# Designing a minibinder against an AraC family regulator

The target is an AraC family transcriptional regulator from Bacillota, and the sequence used here may be just one domain of it.

Target sequence: MRTVLDIKPFENEFEIFTMPKVRVIGKEARCGGALGNTAPALAQETIFSSSYKILEKLPRALNYGCGWTCDYDAETDTFSYIVGFITPADTPVPEGFTYRDSPATLCARGLIGEDAGQTIKRAKELGYVTNWEDCPWNSAFYILDEEEVWMQPNLAPCHWLVPVKTA

Its binding site combines strands bearing F79, Y81, F141, I143 and W160, helices bearing I47, F48, E146, E147 and W150, and loops that include N37 and the stretch from P153 to C158. The binder, 81 residues long, meets this surface with its second and third helices.

Starting binder: GQFDKFNKAYDKASPEQKKKLLELLKKFKKNRDILLKKFKKMAKSAGGSIGNIMLQVAKIFTLNKLQRAFDKRIDKIMEER

Predicted complex (target, then binder):
């Protein structure tokens, strides 16, 4: 049985699956609308700091770093962006970090090298729609392990996750 | 910074280790160029600003992972017996 949150090296399949209850832990910023694109600065400050050493030691539901979007505000077209790791449910949050909890959620996992929009399109072709009504997050990605990045640089090695439901 | 570990290893390396390190550096640069080109293509095809924002973060993560894989391989070359 394949674990819901793992991918095998060199395996590239679109998948509808149930992601178990998880907690994302990381650093966050507000992004979009009049605020502009704050996410690259957040990523730089998080990944290239002593904070990242703490994050790397957390237990993981996925072995790879992630980006996570939530708290979309349609009035301002802004959202929260978290750079961090997807951890098992109820993982203790170290001082100075933020978190979000996700219930068990039906997800579309995109092909390597595709973005959230392309992932949504594939899900719609199979009779699914986005589930932003019942899910406290909008989209996420996670990256492949450093060995996979080295071995397959041409695959732009991340998977997008989008919450879905049957139409 | 990006090549500090490589340069330090190269200065200490035997002739055989230097050859392996130079081949590794060539591979790193090729892989980096491939990744940068791929992310540029993905950014051009992204339909919205949110998608482009997330791709920029994914690029930063991915380049960091490539650097770590490179550094790990330097360590393995320098551990020869």
């Amino acid at each position: 049985m394949r674990t819901v949150l793992d991918i095998k090296p060199f395996e590239n399949e679109f998948e509808i699956f149930t992601m178990p209850k998880v907690r994302v832990i990381g650093k966050e910023a507000r992004c979009g609308g009049a605020l502009g694109n704050t996410a690259p600065a957040l990523a730089q400050e998080t990944i290239f700091s002593s904070s990242y050493k703490i994050l790397e030691k957390l237990p993981r539901a996925l072995n790879y770093g992630c980006g996570w979007t939530c708290d979309y505000d349609a009035e301002t077209d802004t959202f929260s962006y978290i750079v961090g790791f997807i951890t098992p449910a109820d993982t203790p949050v170290p001082e100075g970090f933020t978190y979000r909890d996700s219930p068990a959620t039906l997800c579309a996992r995109g092909l390597i090298g595709e973005d959230a929009g392309q992932t949504i399109k594939r899900a719609k072709e199979l009779g699914y729609v986005t589930n932003w009504e019942d899910c406290p997050w909008n989209s996420a990605f996670y990256i492949l392990d450093e060995e996979e990045v080295w071995m397959q640089p041409n695959l732009a090695p991340c998977h997008w996750l989008v919450p879905v439901k049957t139409a | 910074g990006q090549f500090d570990k490589f340069n330090k290893a190269y200065d200490k390396a035997s002739p055989e280790q230097k050859k392996k390190l130079l081949e590794l550096l060539k591979k790193f640069k090729k892989n980096r160029d491939i990744l940068l080109k791929k992310f540029k293509k993905m950014a051009k095809s992204a339909g919205g600003s949110i998608g482009n924002i997330m791709l920029q973060v994914a690029k930063i993560f991915t380049l960091n992972k490539l650097q770590r894989a490179f550094d790990k391989r330097i360590d393995k070359i320098m551990e020869e017996r």

All structures and changes in binding described here come from computational prediction, with nothing measured at the bench. Each candidate carries one or two swaps and is compared with the parent, the best design up to that point.

## 1. F28W and I53V

Binder F28, in helix 2, rests on target W150, and binder I53, in helix 3, touches target C31 and N37. The first swap enlarges an aromatic ring and the second trims a branched side chain.

Predicted binding is essentially unchanged, so the parent stays. W28 still meets target W150, while V53 keeps the old partners and adds target F79 and Y81. Both swaps preserve hydrophobic character, which may explain why the pair is tolerated.

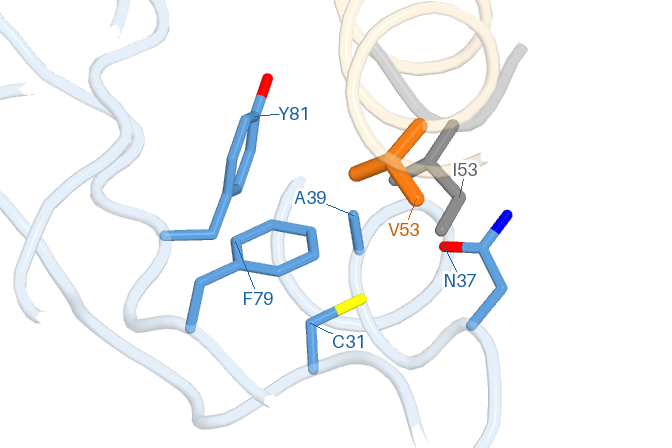
Binder swap I53V beside target C31, N37, F79 and Y81, with the old side chain gray, the new one orange and target residues blue. Here and below, any dashes link polar atoms that lie close in one sampled model; the text follows the consensus of the predictions, so the two can differ.

## 2. N31D and Q56H

Binder N31, in helix 2, hydrogen-bonds to the backbone of target W150 and touches P153. Binder Q56, in helix 3, hydrogen-bonds to target N37 and lies against P40. Both amides are replaced.

The result is a predicted loss, and neither swap is kept. The candidate cannot be placed reliably on the target. Aspartate lacks asparagine's hydrogen-bond donor and histidine has a different reach from glutamine, so either could disrupt a polar contact.

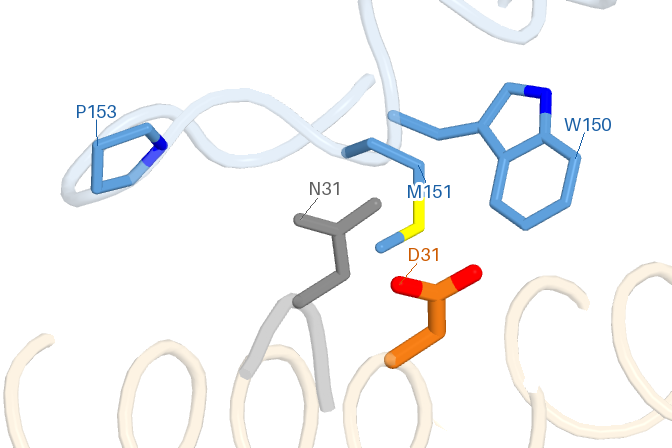
Binder swap N31D with target W150, M151 and P153.

## 3. L24F and A58F

Phenylalanine replaces both binder L24, which leans on target W150 from helix 2, and binder A58, which faces target F141 from helix 3.

This pair gives a predicted loss and is dropped. Its binding mode is uncertain, leaving no new contacts to interpret. Crowding is plausible, especially where a ring replaces a methyl group, but the two effects cannot be separated.

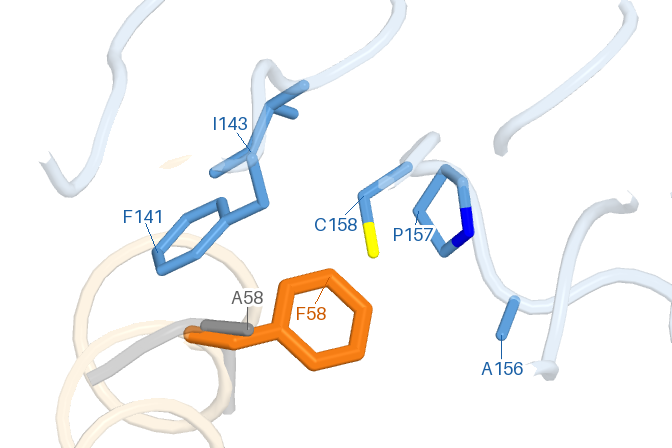
Binder swap A58F with target F141, I143 and A156 to C158.

## 4. M54T and R73M

Binder M54 reaches from helix 3 to target T69, Y81, A140, F141 and W160. Farther along, binder R73 forms a salt bridge with target E147 and lies against W150.

A predicted loss follows, leaving the parent in place. No dependable pose emerges. Threonine is short and polar for such an aromatic pocket, and methionine cannot form the salt bridge, so either swap or both may be responsible.

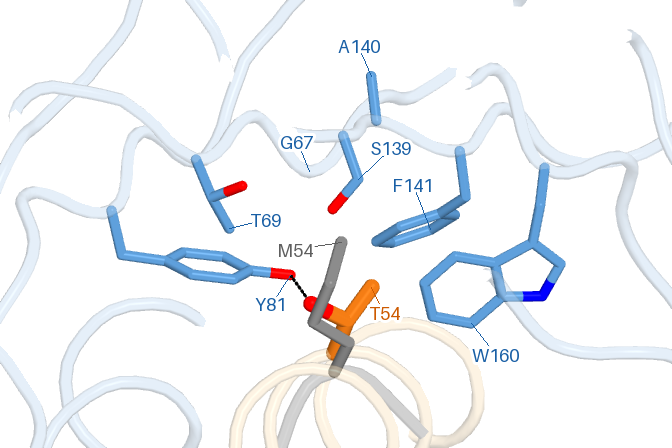
Binder swap M54T among target T69, Y81, A140, F141 and W160.

## 5. L66V

Binder L66, in helix 3, sits against target V149 and W150. Valine shortens it while keeping it nonpolar.

The prediction shows no real change, and the swap is not adopted. V66 retains target W150 but no longer reaches V149, while binder I60 picks up target I47. A smaller hydrophobic group seems sufficient here.

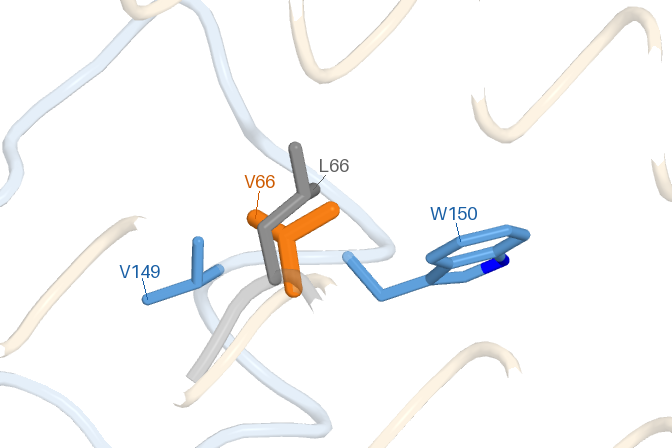
Binder swap L66V next to target V149 and W150.

## 6. R68E

Binder R68, in helix 3, forms salt bridges with target E56 and E146. Glutamate reverses its charge.

Predicted binding holds about level, and the parent is retained. E68 now lies close to both acidic target residues, and binder K65 gains a contact with target D145. The contacts do not explain why the like charges cost so little, though the result suggests these salt bridges are dispensable.

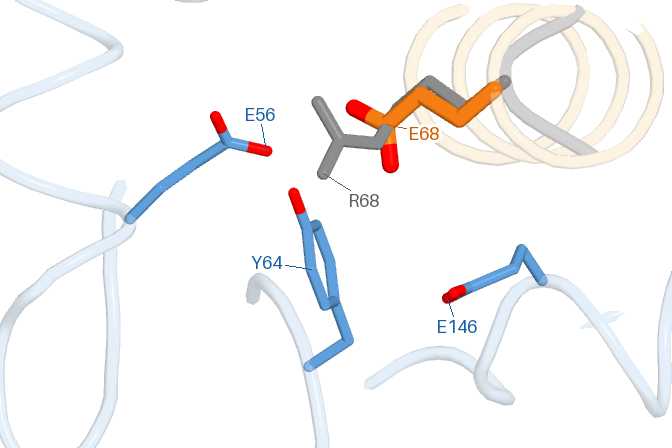
Binder swap R68E near target E56, Y64 and E146.

## 7. L66G

Glycine removes the side chain of binder L66, which touches target V149 and W150.

The predicted loss is large, and the candidate is set aside without a trustworthy pose. Since valine is tolerated, the position probably needs some nonpolar bulk against target W150. Glycine's flexibility may also destabilize helix 3.

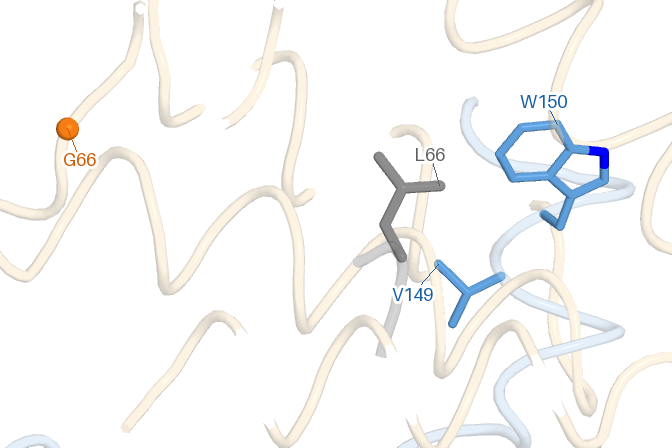
Binder swap L66G, laid onto the earlier design's pose, with target V149 and W150.

## 8. M54I

Binder M54, whose flexible chain contacts target T69, Y81, A140, F141 and W160, becomes a branched isoleucine.

There is no appreciable predicted gain or loss, so methionine stays. I54 keeps the aromatic partners but lets go of target T69 and A140, and binder K65 forms a salt bridge with target E146. Hydrophobic contact with the rings may matter more than the exact side-chain shape.

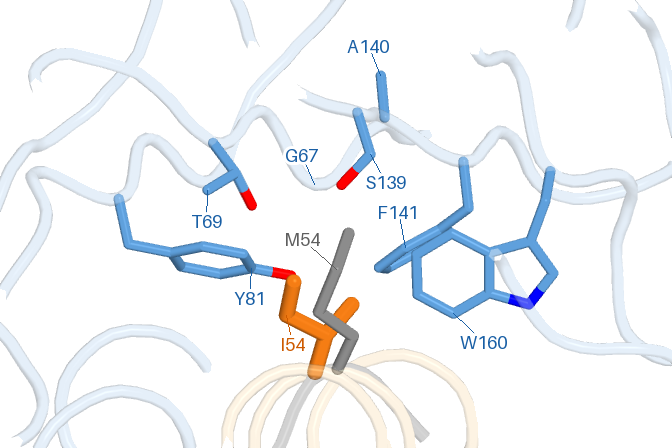
Binder swap M54I with target T69, Y81, A140, F141 and W160.

## 9. K38L

Binder K38, in helix 2, touches A156 in a target loop. Leucine replaces its long, charged side chain with a compact nonpolar one.

This brings a predicted gain, and the candidate becomes the parent. L38 settles against target N154 and P157. Binder A58 also reaches target C158, while binder T62 loses P157. Leucine likely suits the proline's nonpolar ring and avoids holding a charge against the loop.

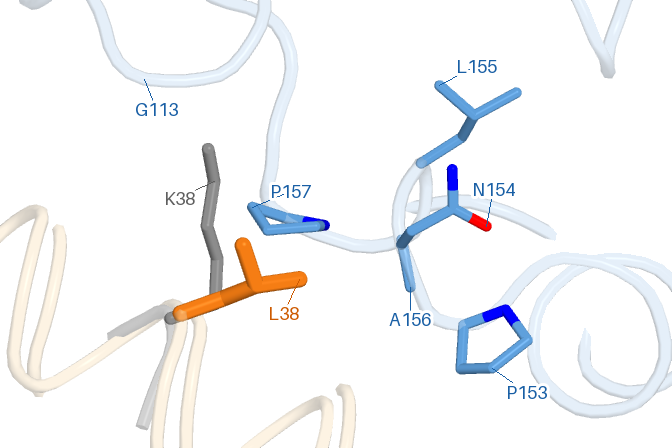
Binder swap K38L along the target loop from P153 to P157.

## 10. N64S

Binder N64, in helix 3, lies against target I47 and F48. Serine is smaller but still polar.

The candidate is about even with the parent in predicted binding and is not taken forward. S64 touches only target F48, and binder I53 loses target F79. The asparagine's contact with target I47 appears to contribute little.

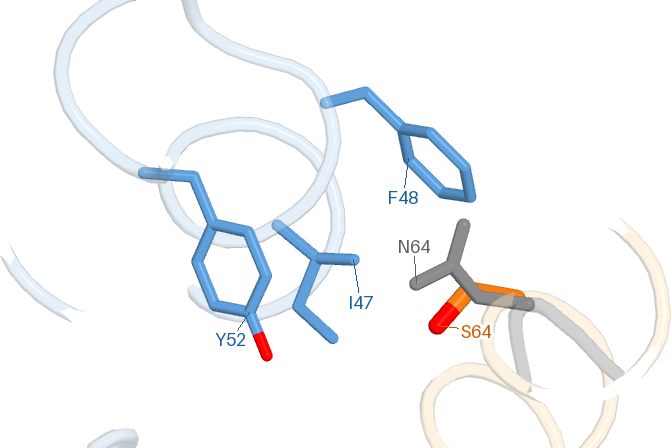
Binder swap N64S beside target I47, F48 and Y52.

## 11. A58W

In the parent, binder A58 contacts target F141 and C158. Tryptophan greatly enlarges this helix 3 residue.

The outcome is a predicted loss, so alanine remains. W58 touches target Y142, A156, P157 and C158 and hydrogen-bonds to the A156 backbone. Other contacts shift: binder I50, I53 and V57 gain partners, but binder L38 loses target P157 and binder M54 loses target T69 and F141. The ring seems to find room at its neighbors' expense.

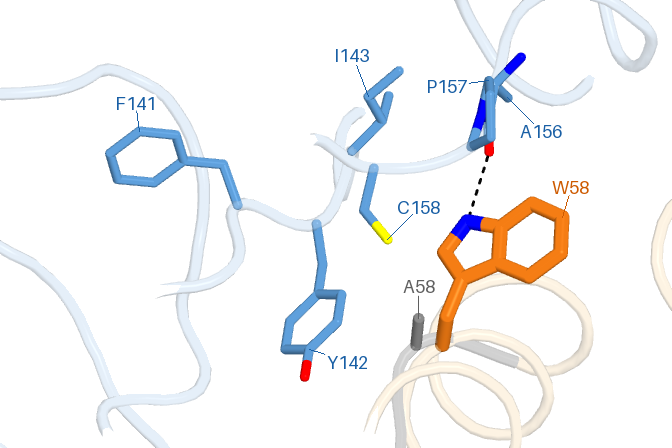
Binder swap A58W with target F141, Y142 and A156 to C158.

## 12. A58Y

Tyrosine, a ring with a hydroxyl group, takes the place of binder A58 against target F141 and C158.

It produces a predicted loss and is discarded. Y58 keeps both partners, adds target I143, A156 and P157, and hydrogen-bonds to the A156 backbone, while binder L38 loses target N154. Every candidate with a ring here has fared worse, suggesting that a small residue lets the helices seat better.

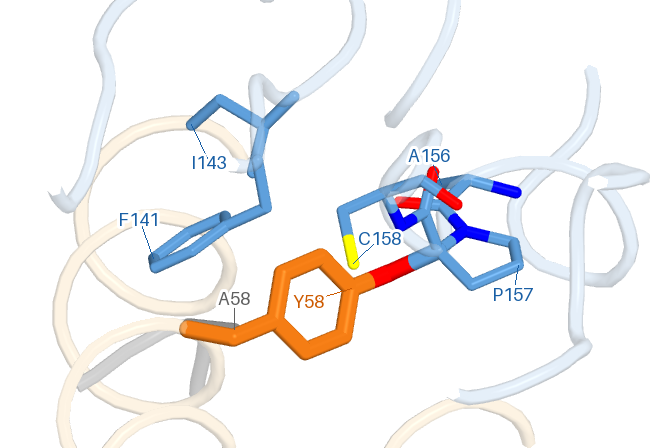
Binder swap A58Y with target F141, I143 and A156 to C158.

## 13. L24E

Binder L24 covers part of target W150. Glutamate puts a negative charge at this helix 2 position.

A large predicted loss keeps the parent in place. E24 has no stable partner on the target. Binder T62 and K65 lose target V149 and binder A58 loses C158, although binder L55 gains target W160. A carboxylate is a poor cover for tryptophan, and losing the leucine may loosen the surrounding interface.

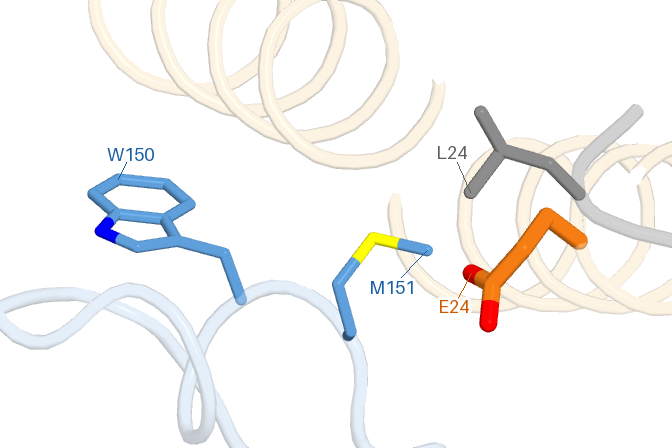
Binder swap L24E near target W150 and M151.

## 14. L38F

Binder L38, which rests on target N154 and P157, becomes a larger, flatter phenylalanine.

The candidate shows a predicted loss, and leucine is retained. F38 keeps target P157 and reaches I112 and A156, but leaves N154. With leucine ahead of both lysine and phenylalanine, this spot seems to prefer a nonpolar group of moderate size.

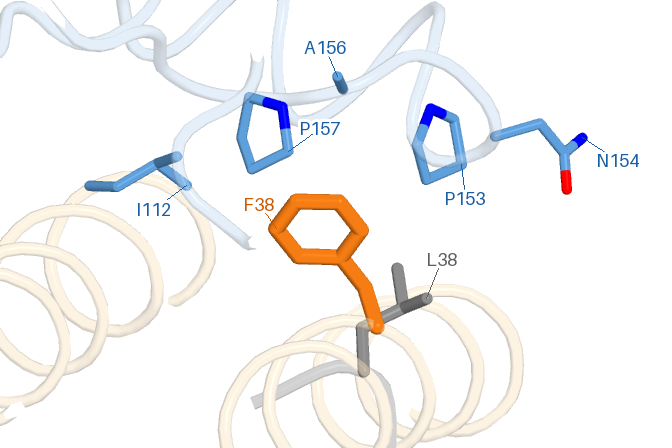
Binder swap L38F with target I112, N154, A156 and P157.

## 15. I53M and R73K

Binder I53 touches target N37 and F79, while binder R73 pairs with target E147 and lies on W150. The swaps unbranch the first side chain and keep the charge of the second.

Together they give a predicted loss and are not kept. M53 adds target G32 to the old contacts, K73 preserves the salt bridge and the W150 contact, and binder F61 loses target Y52. These small shifts do not clearly explain the outcome or single out either swap.

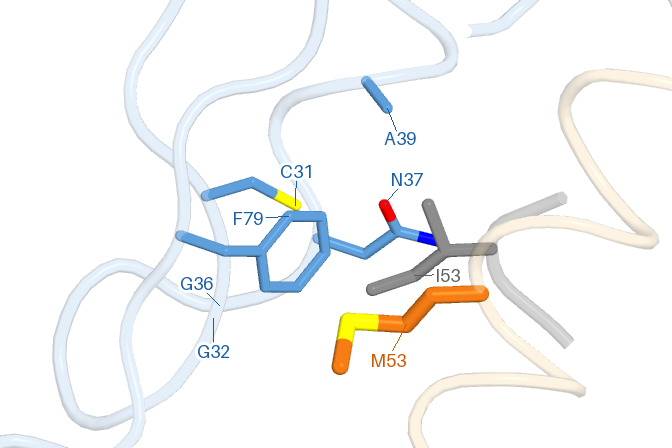
Binder swap I53M with target G32, N37 and F79.

## 16. L24F and I34L

Both swaps fall in helix 2, where binder L24 meets target W150 and binder I34 meets target P153 and N154.

Here the predicted loss is large, and the parent stands. The candidate's placement is too uncertain to read contacts from. L24F has now appeared in two losing pairs, which casts suspicion on it, but it is never tested alone and I34L may contribute.

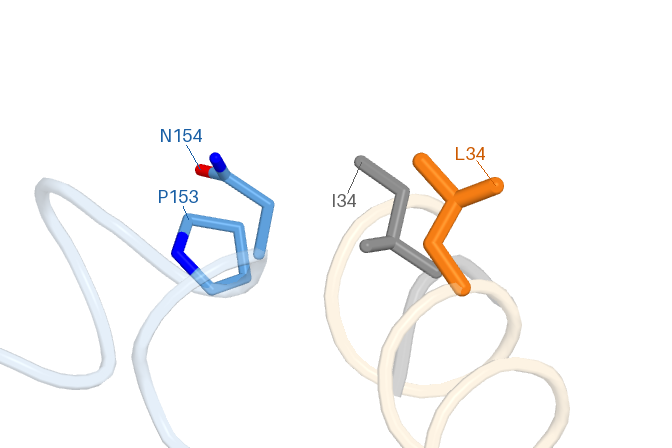
Binder swap I34L, laid onto the earlier design's pose, with target P153 and N154.

## 17. I53M and F61H

Binder I53 contacts target N37 and F79. Binder F61, in the middle of helix 3, sits among target I47, Y52, G65, C66, V83 and I143, and histidine gives it a smaller, more polar ring.

The pair yields a predicted gain, and both swaps are carried forward. M53 touches target G32 and N37, with a backbone hydrogen bond to N37, while H61 keeps only target I47 and I143. Binder I50, M54 and V57 gain target Y72, F79 and P40, respectively, although some contacts vanish, including the hydrogen bond from binder Q56 to target N37.

The smaller ring may let helix 3 settle differently. I53M also appears in a losing pair, which points toward F61H, but neither swap is isolated and they may work together.

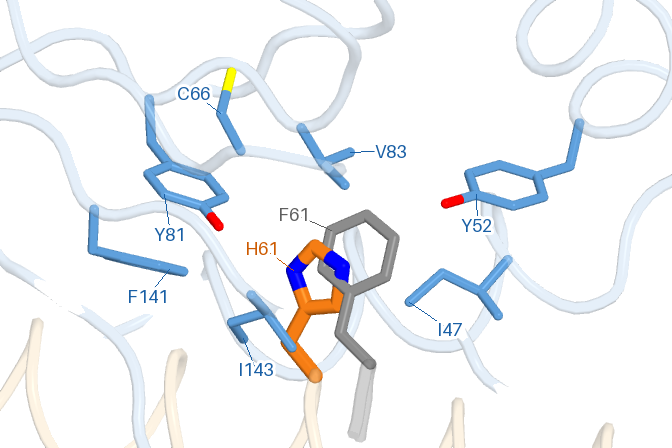
Binder swap F61H among target I47, Y52, C66, V83 and I143.

## The resulting design

The best design overall carries K38L, I53M and F61H. It shows a large predicted gain over the start, and its interface is modelled with confidence.

Final binder: GQFDKFNKAYDKASPEQKKKLLELLKKFKKNRDILLKLFKKMAKSAGGSIGNMMLQVAKIHTLNKLQRAFDKRIDKIMEER

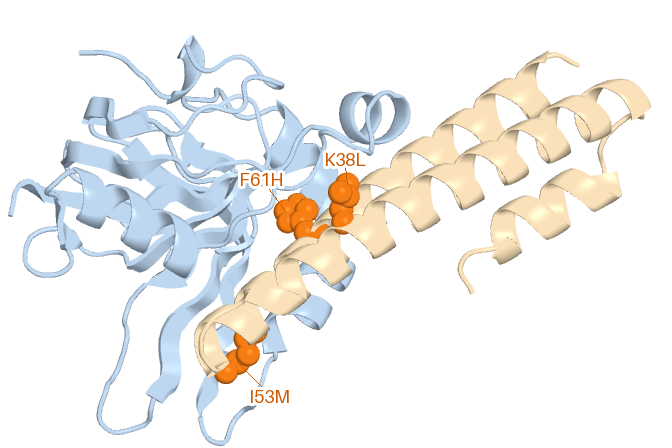
The final complex, with the target pale blue, the binder pale orange and the side chains that differ from the start as orange spheres.

## What this target wants from a binder

The predictions favor nonpolar cover around target W150, particularly leucine at binder position 24 and leucine or valine at 66. Against the target loop at N154 and P157, they favor leucine at binder position 38. The target's aromatic strand surface suits methionine or isoleucine at binder position 54 and a small residue at 58. Binder M53 and H61 are favored as a pair.

Binder positions 64 and 68 look more forgiving. The hydrogen bond from binder N31 and the salt bridge from binder R73 persist in the best design and seem prudent to keep, though neither is tested alone.

The binder swaps to avoid are glutamate at 24, glycine at 66, phenylalanine at 38 and large rings at 58. On this surface, predicted binding seems to depend more on side chains of fitting size than on reaching additional target residues.